A phenylalanine on a β-strand sits at the heart of the site considered here, flanked by aliphatic side chains, several glutamines and an arginine. The target is a bacterial SMC domain protein, or possibly one domain of it, and the binder is a 77-residue minibinder. All structures and effects on binding described below were computed, not measured in a laboratory.

Target sequence: MLQRLYVNNFRCLENFELTIKGISSALLIGKNGLGKSTIATALEVIQSIGRGINKVGQLVNSKDFTRGRSDVPIRFEIEVLLKDKLYKYVLALELPEKFKELRVSEEQLLVSGEPIYSRKEAQVTLYTSSQNREAQFLVDWHLVALPVIQEQSETDPLRIFKTWLARMIILAPIPSLMTGVSNGETLEPKRDASNFGEWFSGLLGRYPASYTLFDKYLREIMPDIMDVQNELIGKDFKSMVVRFEENHANLSVNFQDLSDGEKCFFLCAVVLAANKFYGPLFCFWDEPDNYLSISEVGHFIASLRQSFKNNGQILVTSHNPEAIRKFSNENTLVIDRKSHLEPTLIRLLSDIPVTGDLINALIGGDIEL

Starting binder: MNVLKSFFQLMEEADKEAPGQWVLAILYENKDGEKYQETFYEPTEDDIEKKYEDFVENKDEDDFILYKYIFKAEKQN

Here is the predicted structure of the unmutated complex.
């Protein structure tokens, strides 16, 4: 379960600290342009490392320094509670004067406050508790060390942490890119959900029982759904086809021809199934209500929160008053920024001296209705 | 693609096969992103450093070194 994300000197984020300890579902609210998408981008950088991307130049670039200030390192810190142990990962990236390429200045992984490895520039120290023996080695300073260290076993903290990073679900879907066509299988959705077909195929291929949960969720929303087929359309290609049945009439619809709202319900069904069958997962979902009618939003958000209550964790953004009303002061985070030259701030709503006028002003100013 | 060993496995193997010797382990990847691991044993640190320099000089231009690990295998009692 994600506990803390700290980001310094990265795009609009300066000394930015997101804390969601013990919160299974949270809402992030604030005006557009205040850094909500940058939070997703920071999570994706760390996720890419867990997925094996080792080259610093593939993770960040020189334009990512806040206001071009390359004299201060870009810093990421993430704290995750996994199997009752606190994992802390620290990464600091620098661009020294006279150099053209970003490099690692500091990197650490700690479990329950004890280092698994620590790094200063190119020098890495790995602590092997089973033999009371250290390994000291050199990693090119243009590479992150985490993905190049070989794990010993399924219970190795390195493997546990990298797997959790790789399995994060980070979504800002673009329904027009969700075709439902697949050329392969994955358990790793793209942020825009353009590989939704591969994700559906991967989920069913790896966890066939997941179809039952998927089907149950969709029938609650679309009672006329008969089934969802994953039809072979070429040598290595499959296409999702949704079949409807009512009063002895049948209709087959290609997934890509569903409405944007219907595609988002299918996406939710896969998110919930993923969290159950290969979870618990962390999900960041940018405006999951964006394509839903007002009458659909409240129930959708309430169902989403209930599904994550005792398994996994979700952070959503929204501008919709109906979605906002489904959260409380203890699980709502407010993002604010005084100007483009000032840091992005984030606070738990329960920590702000609450007036009804303040809450209404935040909602009314960010949501024109 | 060869079998990639953890640092623990490298230490255990070296302590058994080459006690008291200096060990070089190199992890590298080719242009296609395939990872390879090479291990060398030499009597002295200077010999193992020279082994590294020879490896770097003789590798394919497109191969990229991910880590360099030099250590001394423990002596057996």
């Amino acid at each position: 379960m994600l506990q803390r994300l700290y980001v310094n000197n990265f795009r609009c984020l300066e000394n930015f600290e997101l804390t969601i300890k013990g919160i299974s579902s949270a809402l992030l609210i604030g005006k557009n342009g205040l850094g909500k998408s940058t939070i997703a981008t920071a999570l994706e950088v760390i996720q890419s490392i867990g997925r094996g991307i080792n080259k610093v130049g593939q993770l960040v670039n020189s334009k990512d320094f806040t206001r071009g200030r390359s004299d201060v390192p870009i810093r990421f810190e993430i704290e995750v509670l996994l199997k009752d142990k606190l994992y802390k990962y620290v990464l600091a990236l620098e661009l020294p004067e006279k150099f053209k390429e970003l490099r690692v200045s500091e990197e650490q992984l700690l479990v329950s406050g004890e280092p698994i490895y620590s790094r200063k520039e190119a020098q890495v120290t790995l602590y092997t508790s089973s033999q009371n023996r250290e390994a000291q080695f050199l990693v090119d300073w243009h590479l992150v060390a985490l993905p190049v260290i070989q794990e010993q076993s399924e219970t190795d903290p390195l493997r546990i942490f990298k797997t959790w990073l790789a399995r994060m679900i980070i979504l800002a879907p673009i329904p027009s890119l969700m075709t439902g066509v697949s050329n392969g299988e994955t358990l790793e959705p793209k942020r825009d959900a353009s590989n939704f077909g591969e994700w559906f195929s991967g989920l069913l291929g790896r966890y066939p029982a997941s179809y039952t949960l998927f089907d149950k969720y969709l029938r609650e929303i679309m009672p006329d759904i008969m089934d969802v087929q994953n039809e072979l359309i070429g040598k290595d290609f499959k296409s999702m086809v949704v079949r409807f049945e009512e009063n002895h009439a049948n209709l087959s619809v290609n997934f890509q021809d569903l409405s944007d709202g219907e595609k988002c319900f299918f996406l939710c069904a896969v998110v919930l199934a993923a969290n159950k069958f290969y979870g618990p997962l962390f999900c960041f979902w940018d405006e999951p209500d964006n394509y839903l009618s007002i009458s659909e939003v409240g129930h959708f958000i309430a169902s989403l929160r209930q599904s994550f209550k005792n398994n996994g964790q979700i952070l959503v953004t929204s501008h919709n008053p109906e979605a906002i009303r489904k959260f409380s002061n203890e699980n709502t985070l407010v993002i604010d920024r005084k100007s483009h030259l000032e840091p992005t701030l984030i606070r738990l709503l329960s920590d702000i001296p609450v007036t009804g006028d303040l809450i209404n002003a935040l909602i009314g100013g960010d949501i024109e209705l | 693609m060869n079998v990639l060993k953890s640092f623990f496995q490298l230490m255990e193997e070296a302590d058994k096969e080459a006690p008291g010797q200096w060990v070089l382990a190199i992890l590298y990847e080719n242009k296609d992103g395939e990872k390879y691991q090479e291990t060398f044993y030499e009597p002295t640190e200077d010999d193992i450093e020279k082994k590294y320099e020879d490896f770097v000089e003789n590798k394919d231009e497109d191969d990229f070194i991910l880590y360099k690990y030099i250590f001394k295998a423990e002596k057996q009692n």

In the starting model, the binder's third strand ran along target residues Ala135 to Asp140. Its first helix lay against target Leu126, Arg133, Ala135 and Phe137, and the preceding loop met Gln150 and Gln152.

## Trial 1: F7Y/Y69N

F7Y/Y69N was evaluated for its effect on binding, and the prediction was strongly unfavorable. Binder Phe7, in the first helix, had contacted target Leu126, Ala135, Phe137 and Ile149, while Tyr69, in the third strand, had covered Ala135 to Phe137. The variant could not be placed reliably. Adding a hydroxyl and a small amide may have made this nonpolar contact too polar.

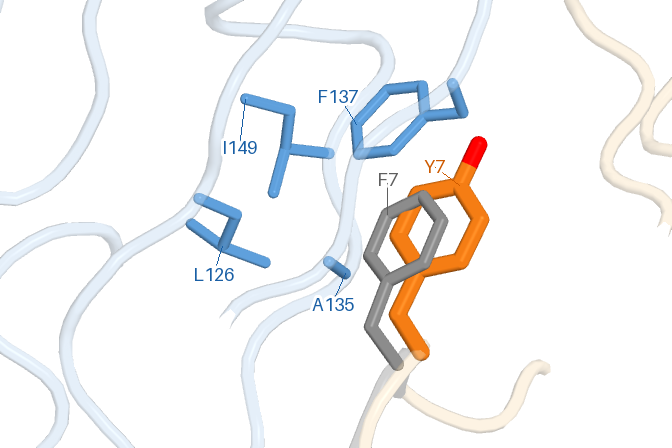
F7Y is shown with target Leu126, Ala135, Phe137 and Ile149, with the old side chain gray, the new one orange and target residues blue. Dashes in these pictures mark polar contacts in a single prediction; a bond that most other predictions lack is treated as absent in the text.

## Trial 2: F8N/M11L/F64E/K68Y

With F8N/M11L/F64E/K68Y in place, the binder was predicted to fall far short of the current lead, still the starting design. In the helix, Phe8 had touched target Gln131 and Gln152, and Met11 had touched Arg133 and Ala135. In the third strand, Phe64 had rested on target Asp140 and Leu143, and Lys68 on Leu138. No dependable arrangement emerged, perhaps because two rings were lost and Glu64 brought negative charge toward Asp140.

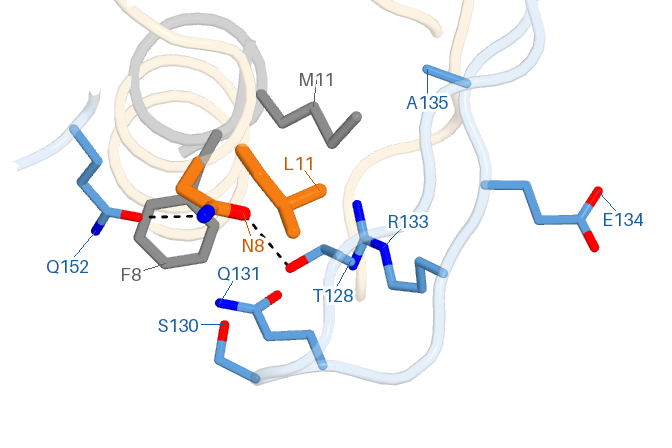
F8N/M11L is shown with target residues including Gln131, Arg133, Ala135 and Gln152.

## Trial 3: K5L/F8K/L66E/A73V

In predicted binding, K5L/F8K/L66E/A73V was a large step backward and left the binder's placement uncertain. Binder Lys5 and Ala73 had only grazed the target, whereas Leu66, in the third strand, had packed against target Leu143 and Val148. A carboxylate would suit that hydrophobic pair poorly, although exchanging the Phe8 ring for a charge may also have mattered.

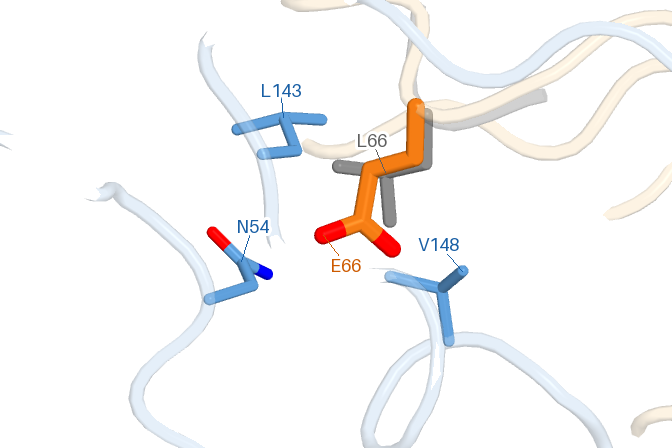
L66E is overlaid on the earlier design's pose beside target Asn54, Leu143 and Val148.

## Trial 4: S6Q/F8I/Y69L/A73G

The computed verdict on S6Q/F8I/Y69L/A73G was strongly unfavorable. Binder Ser6 had met target Gln150 and Gln152 from the loop, but the variant's contacts were too uncertain to read. Possible causes included a β-branched residue at helix position 8, the loss of the Tyr69 ring beside target Phe137 and a flexible glycine in the strand.

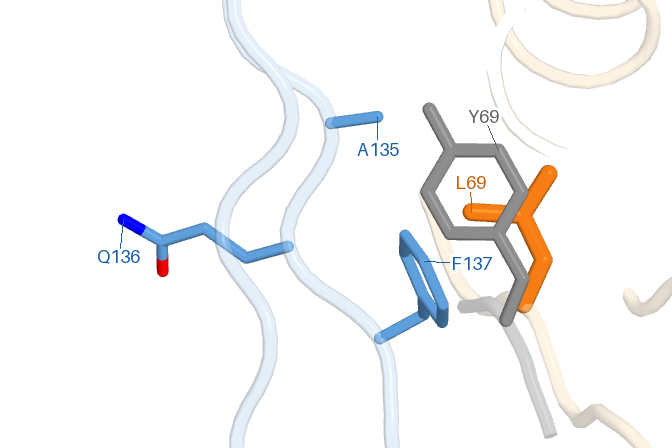
Y69L is overlaid on the earlier design's pose beside target Ala135, Gln136 and Phe137.

## Trial 5: Y67W/E74K

With Y67W/E74K in place, the binder was predicted to outperform the current lead, and both changes were carried forward. In the third strand, Tyr67 had contacted only target Phe137. The larger tryptophan also reached Val139 and Val148 and hydrogen-bonded to the Val148 backbone, while binder Leu66 gained a backbone hydrogen bond with target Asp140. E74K, in the following loop, replaced a salt bridge to target Arg133 with two neighboring positive charges. Tryptophan was therefore the likelier source of the gain, though it was not tested alone.

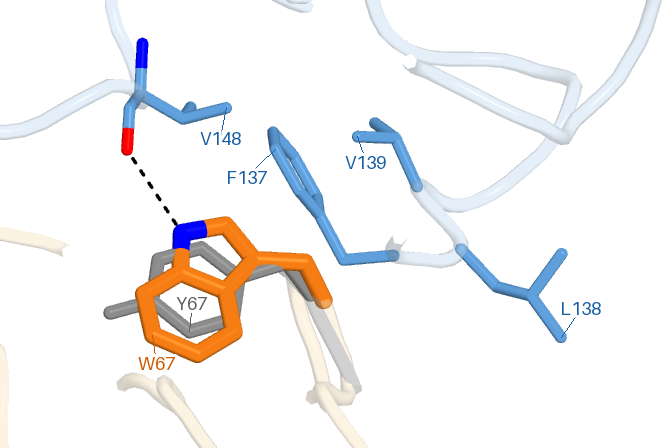
Y67W is shown with target Phe137, Leu138, Val139 and Val148.

## Trial 6: F8L/E12K/D15Y/L66Y

In modelled binding, F8L/E12K/D15Y/L66Y was a major setback, with no trustworthy placement. In the current lead, binder Phe8 lay against target Thr128 and Gln152, and Glu12 only brushed Gln131. D15Y removed the helix's salt bridge to target Arg133, and L66Y put a polar-tipped ring where leucine had met Leu143. Either could have contributed.

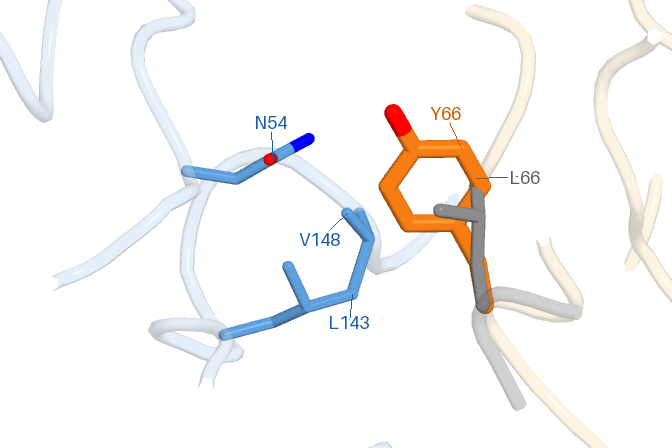
L66Y is overlaid on the earlier design's pose beside target Asn54, Leu143 and Val148.

## Trial 7: L4K/F8H/F64Y/K68W

When L4K/F8H/F64Y/K68W was evaluated, the prediction was strongly unfavorable. Binder Lys4 still met target Gln150, Trp68 retained the contacts with Leu138, and Tyr64 added a hydrogen bond to Asp140. However, binder His8 kept Gln152 but lost Thr128, and Met11 lost Ala135. A less hydrophobic ring may have loosened the helix's packing, but these small differences did not fully explain so large a drop.

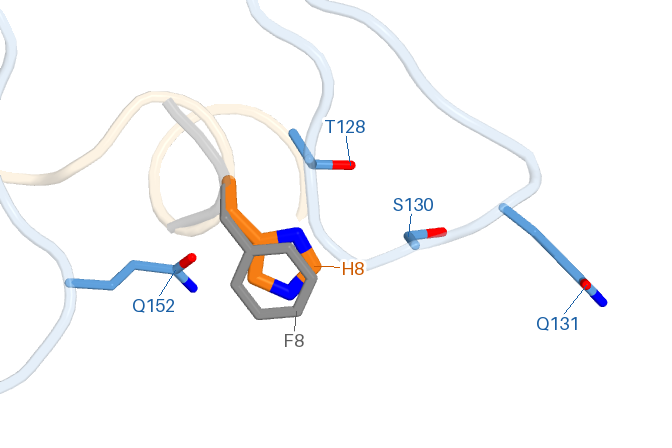
F8H is shown with target Thr128, Ser130, Gln131 and Gln152.

## Trial 8: F8Y/L27W

Carrying F8Y/L27W, the binder was predicted to underperform the current lead by a wide margin, and its position was unresolved. Leu27, in the first strand, had made only glancing contact with target Val148 and Gln150. A bulky tryptophan may have disturbed the binder's fold, or the Tyr8 hydroxyl may have fitted poorly near target Thr128.

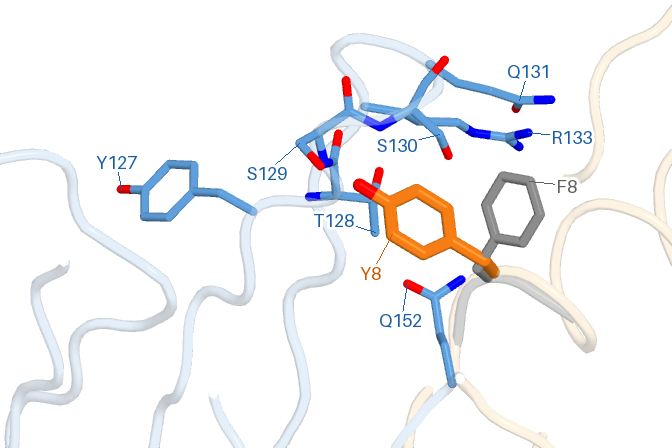
F8Y is overlaid on the earlier design's pose near target Tyr127 to Gln131, Arg133 and Gln152.

## Trial 9: S6N/F7P/K68H/Y69M

In predicted binding, S6N/F7P/K68H/Y69M was an improvement, and this variant became the current lead. Binder Asn6 added a hydrogen bond to the target Gln150 backbone and a contact with Gln152. Pro7 kept target Leu126 and Phe137 but gave up Ala135 and Ile149, Met69 kept only Phe137, and His68 preserved the backbone pairing with Leu138.

The unchanged binder Phe8 now also reached target Tyr127, Glu134 and Ala135. Smaller nonpolar residues at positions 7 and 69 may have let this ring settle against the target, and proline is generally tolerated at the start of a helix. No single change could be credited.

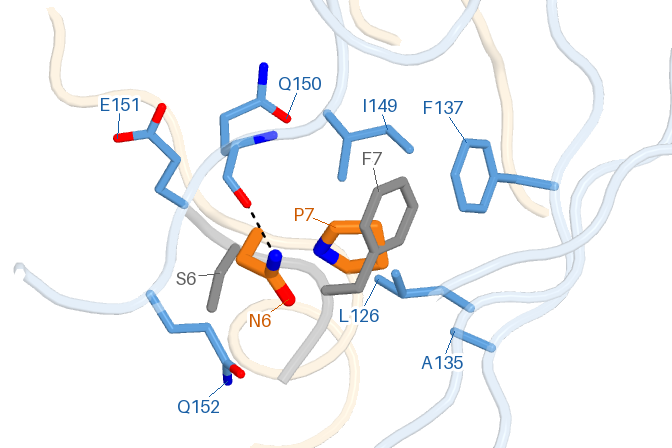
S6N/F7P is shown with target residues including Leu126, Phe137, Gln150 and Gln152.

## Trial 10: K5R/F8L

The computed effect of K5R/F8L was neutral, and the current lead was retained. Binder Arg5, like lysine, only skimmed target Gln150. Leu8 held Leu126, Thr128, Glu134 and Ala135 but lost Tyr127, Arg133 and Gln152, the last of which binder Gln9 picked up. Leucine apparently supplied enough hydrophobic packing in this setting.

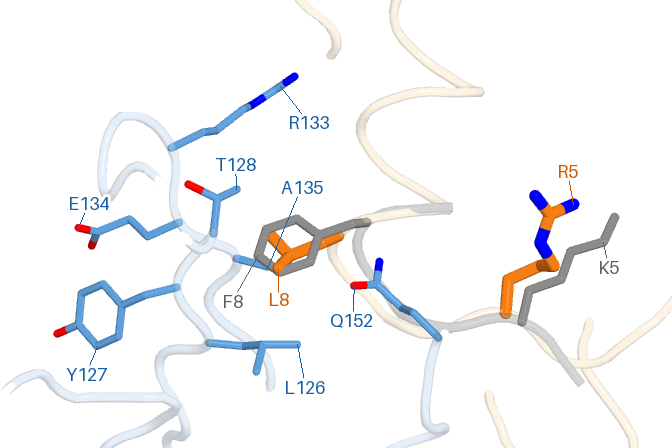
K5R/F8L is shown with target Leu126 to Thr128, Arg133 to Ala135 and Gln152.

## Trial 11: M11T/E12Q/H68I/K74G

With M11T/E12Q/H68I/K74G in place, the binder was predicted to underperform the current lead. Binder Thr11 kept target Arg133 but lost Ala135, and Gly74 scarcely reached Arg133. Gln12 remained peripheral, and Ile68 still paired with target Leu138. Binder Phe8 lost Tyr127, Glu134 and Ala135 while gaining Asn132, suggesting that the helix sat less snugly.

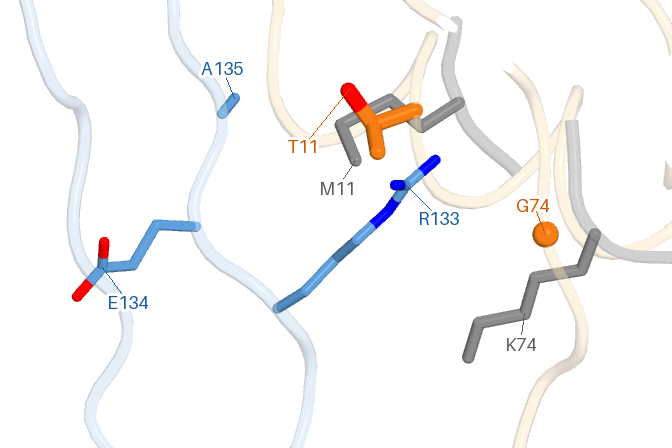
M11T/K74G is shown with target Arg133, Glu134 and Ala135.

## Trial 12: K5D/Q37Y/L66W/W67R

In modelled binding, K5D/Q37Y/L66W/W67R was a large step backward. Binder Arg67 kept target Phe137, Val139 and the hydrogen bond to Val148, but no longer packed against Val148, which Trp66 now touched. Binder Asp5 and Met1 replaced Leu4 and Asn6 at target Gln150, costing a hydrogen bond, and Tyr37, in the second strand, made no stable contact. A charge on the hydrophobic patch and the rearranged loop were both plausible causes.

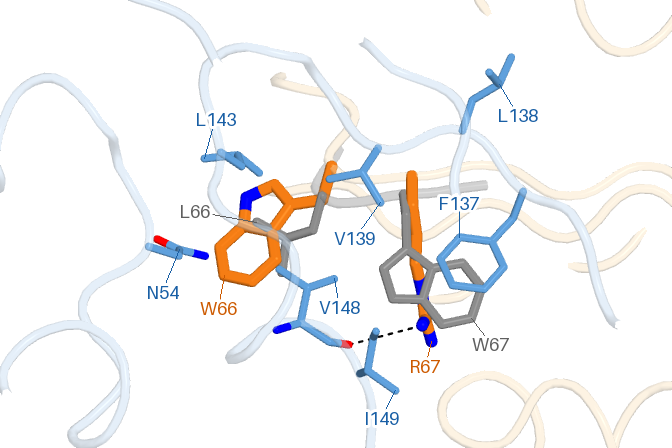
L66W/W67R is shown with target residues including Phe137, Val139, Leu143 and Val148.

## Trial 13: M11Q/L66V

M11Q/L66V was evaluated as neutral for predicted binding and was not carried forward. Binder Gln11 traded packing on target Arg133 and Ala135 for a hydrogen bond to the Glu134 backbone. Binder Met69 picked up Ala135, and Glu12 replaced Asp15 as the salt-bridge partner of Arg133. Val66 kept the contacts with target Asp140 and Leu143 and added Val148. These exchanges appeared to balance.

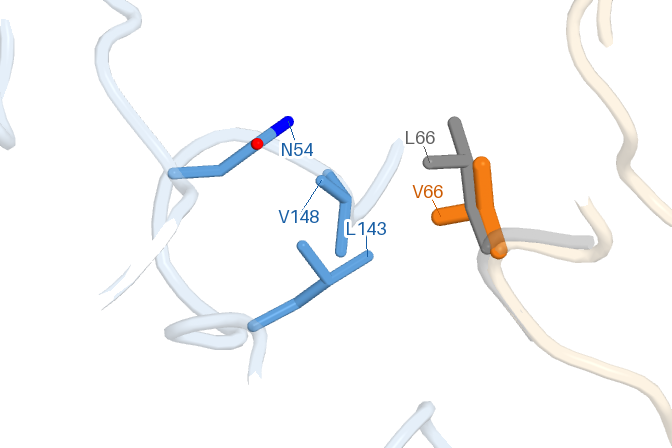
L66V is shown with target Asn54, Leu143 and Val148.

## Trial 14: F64Y/H68Y

With F64Y/H68Y in place, the binder was predicted to roughly match the current lead, which was kept. Binder Tyr64 added a hydrogen bond to target Asp140, Tyr68 maintained the pairing with Leu138, and Met69 gained Ala135. The new bond may have offered little because water competes for such surface groups.

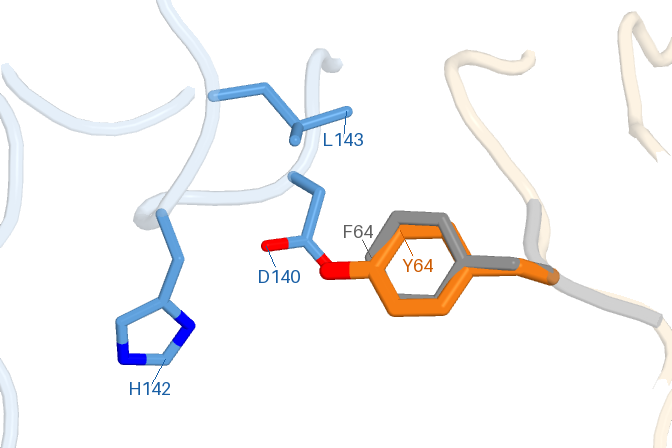
F64Y is shown with target Asp140, His142 and Leu143.

## Final design and target preferences

The best design came from trial 9 and carried S6N/F7P/Y67W/K68H/Y69M/E74K. It was predicted to bind far better than the starting design, with a confidently modelled interface.

Final binder: MNVLKNPFQLMEEADKEAPGQWVLAILYENKDGEKYQETFYEPTEDDIEKKYEDFVENKDEDDFILWHMIFKAKKQN

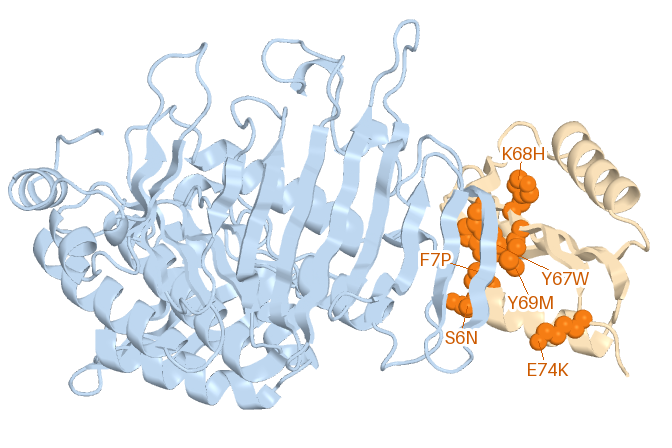
The final complex is shown with the target pale blue, the binder pale orange and side chains that differ from the start as orange spheres.

The predictions favored a binder strand paired through the backbones of positions 66 and 68 with target Asp140 and Leu138, with tryptophan at 67 spanning Phe137, Val139 and Val148. Along that strand, they accepted phenylalanine or tyrosine at 64, leucine or valine at 66, and varied side chains at 68. In the helix, they favored phenylalanine or leucine at 8, together with the nonpolar Pro7 and the strand's Met69. Asparagine at 6 bonded to target Gln150, and an acidic residue at 12 or 15 paired with Arg133.

The predictions disfavored variants with charges at binder positions 64, 66 or 67, polar residues at 8, or shortened side chains at both 11 and 74. Because every trial combined changes, these preferences remain inferences.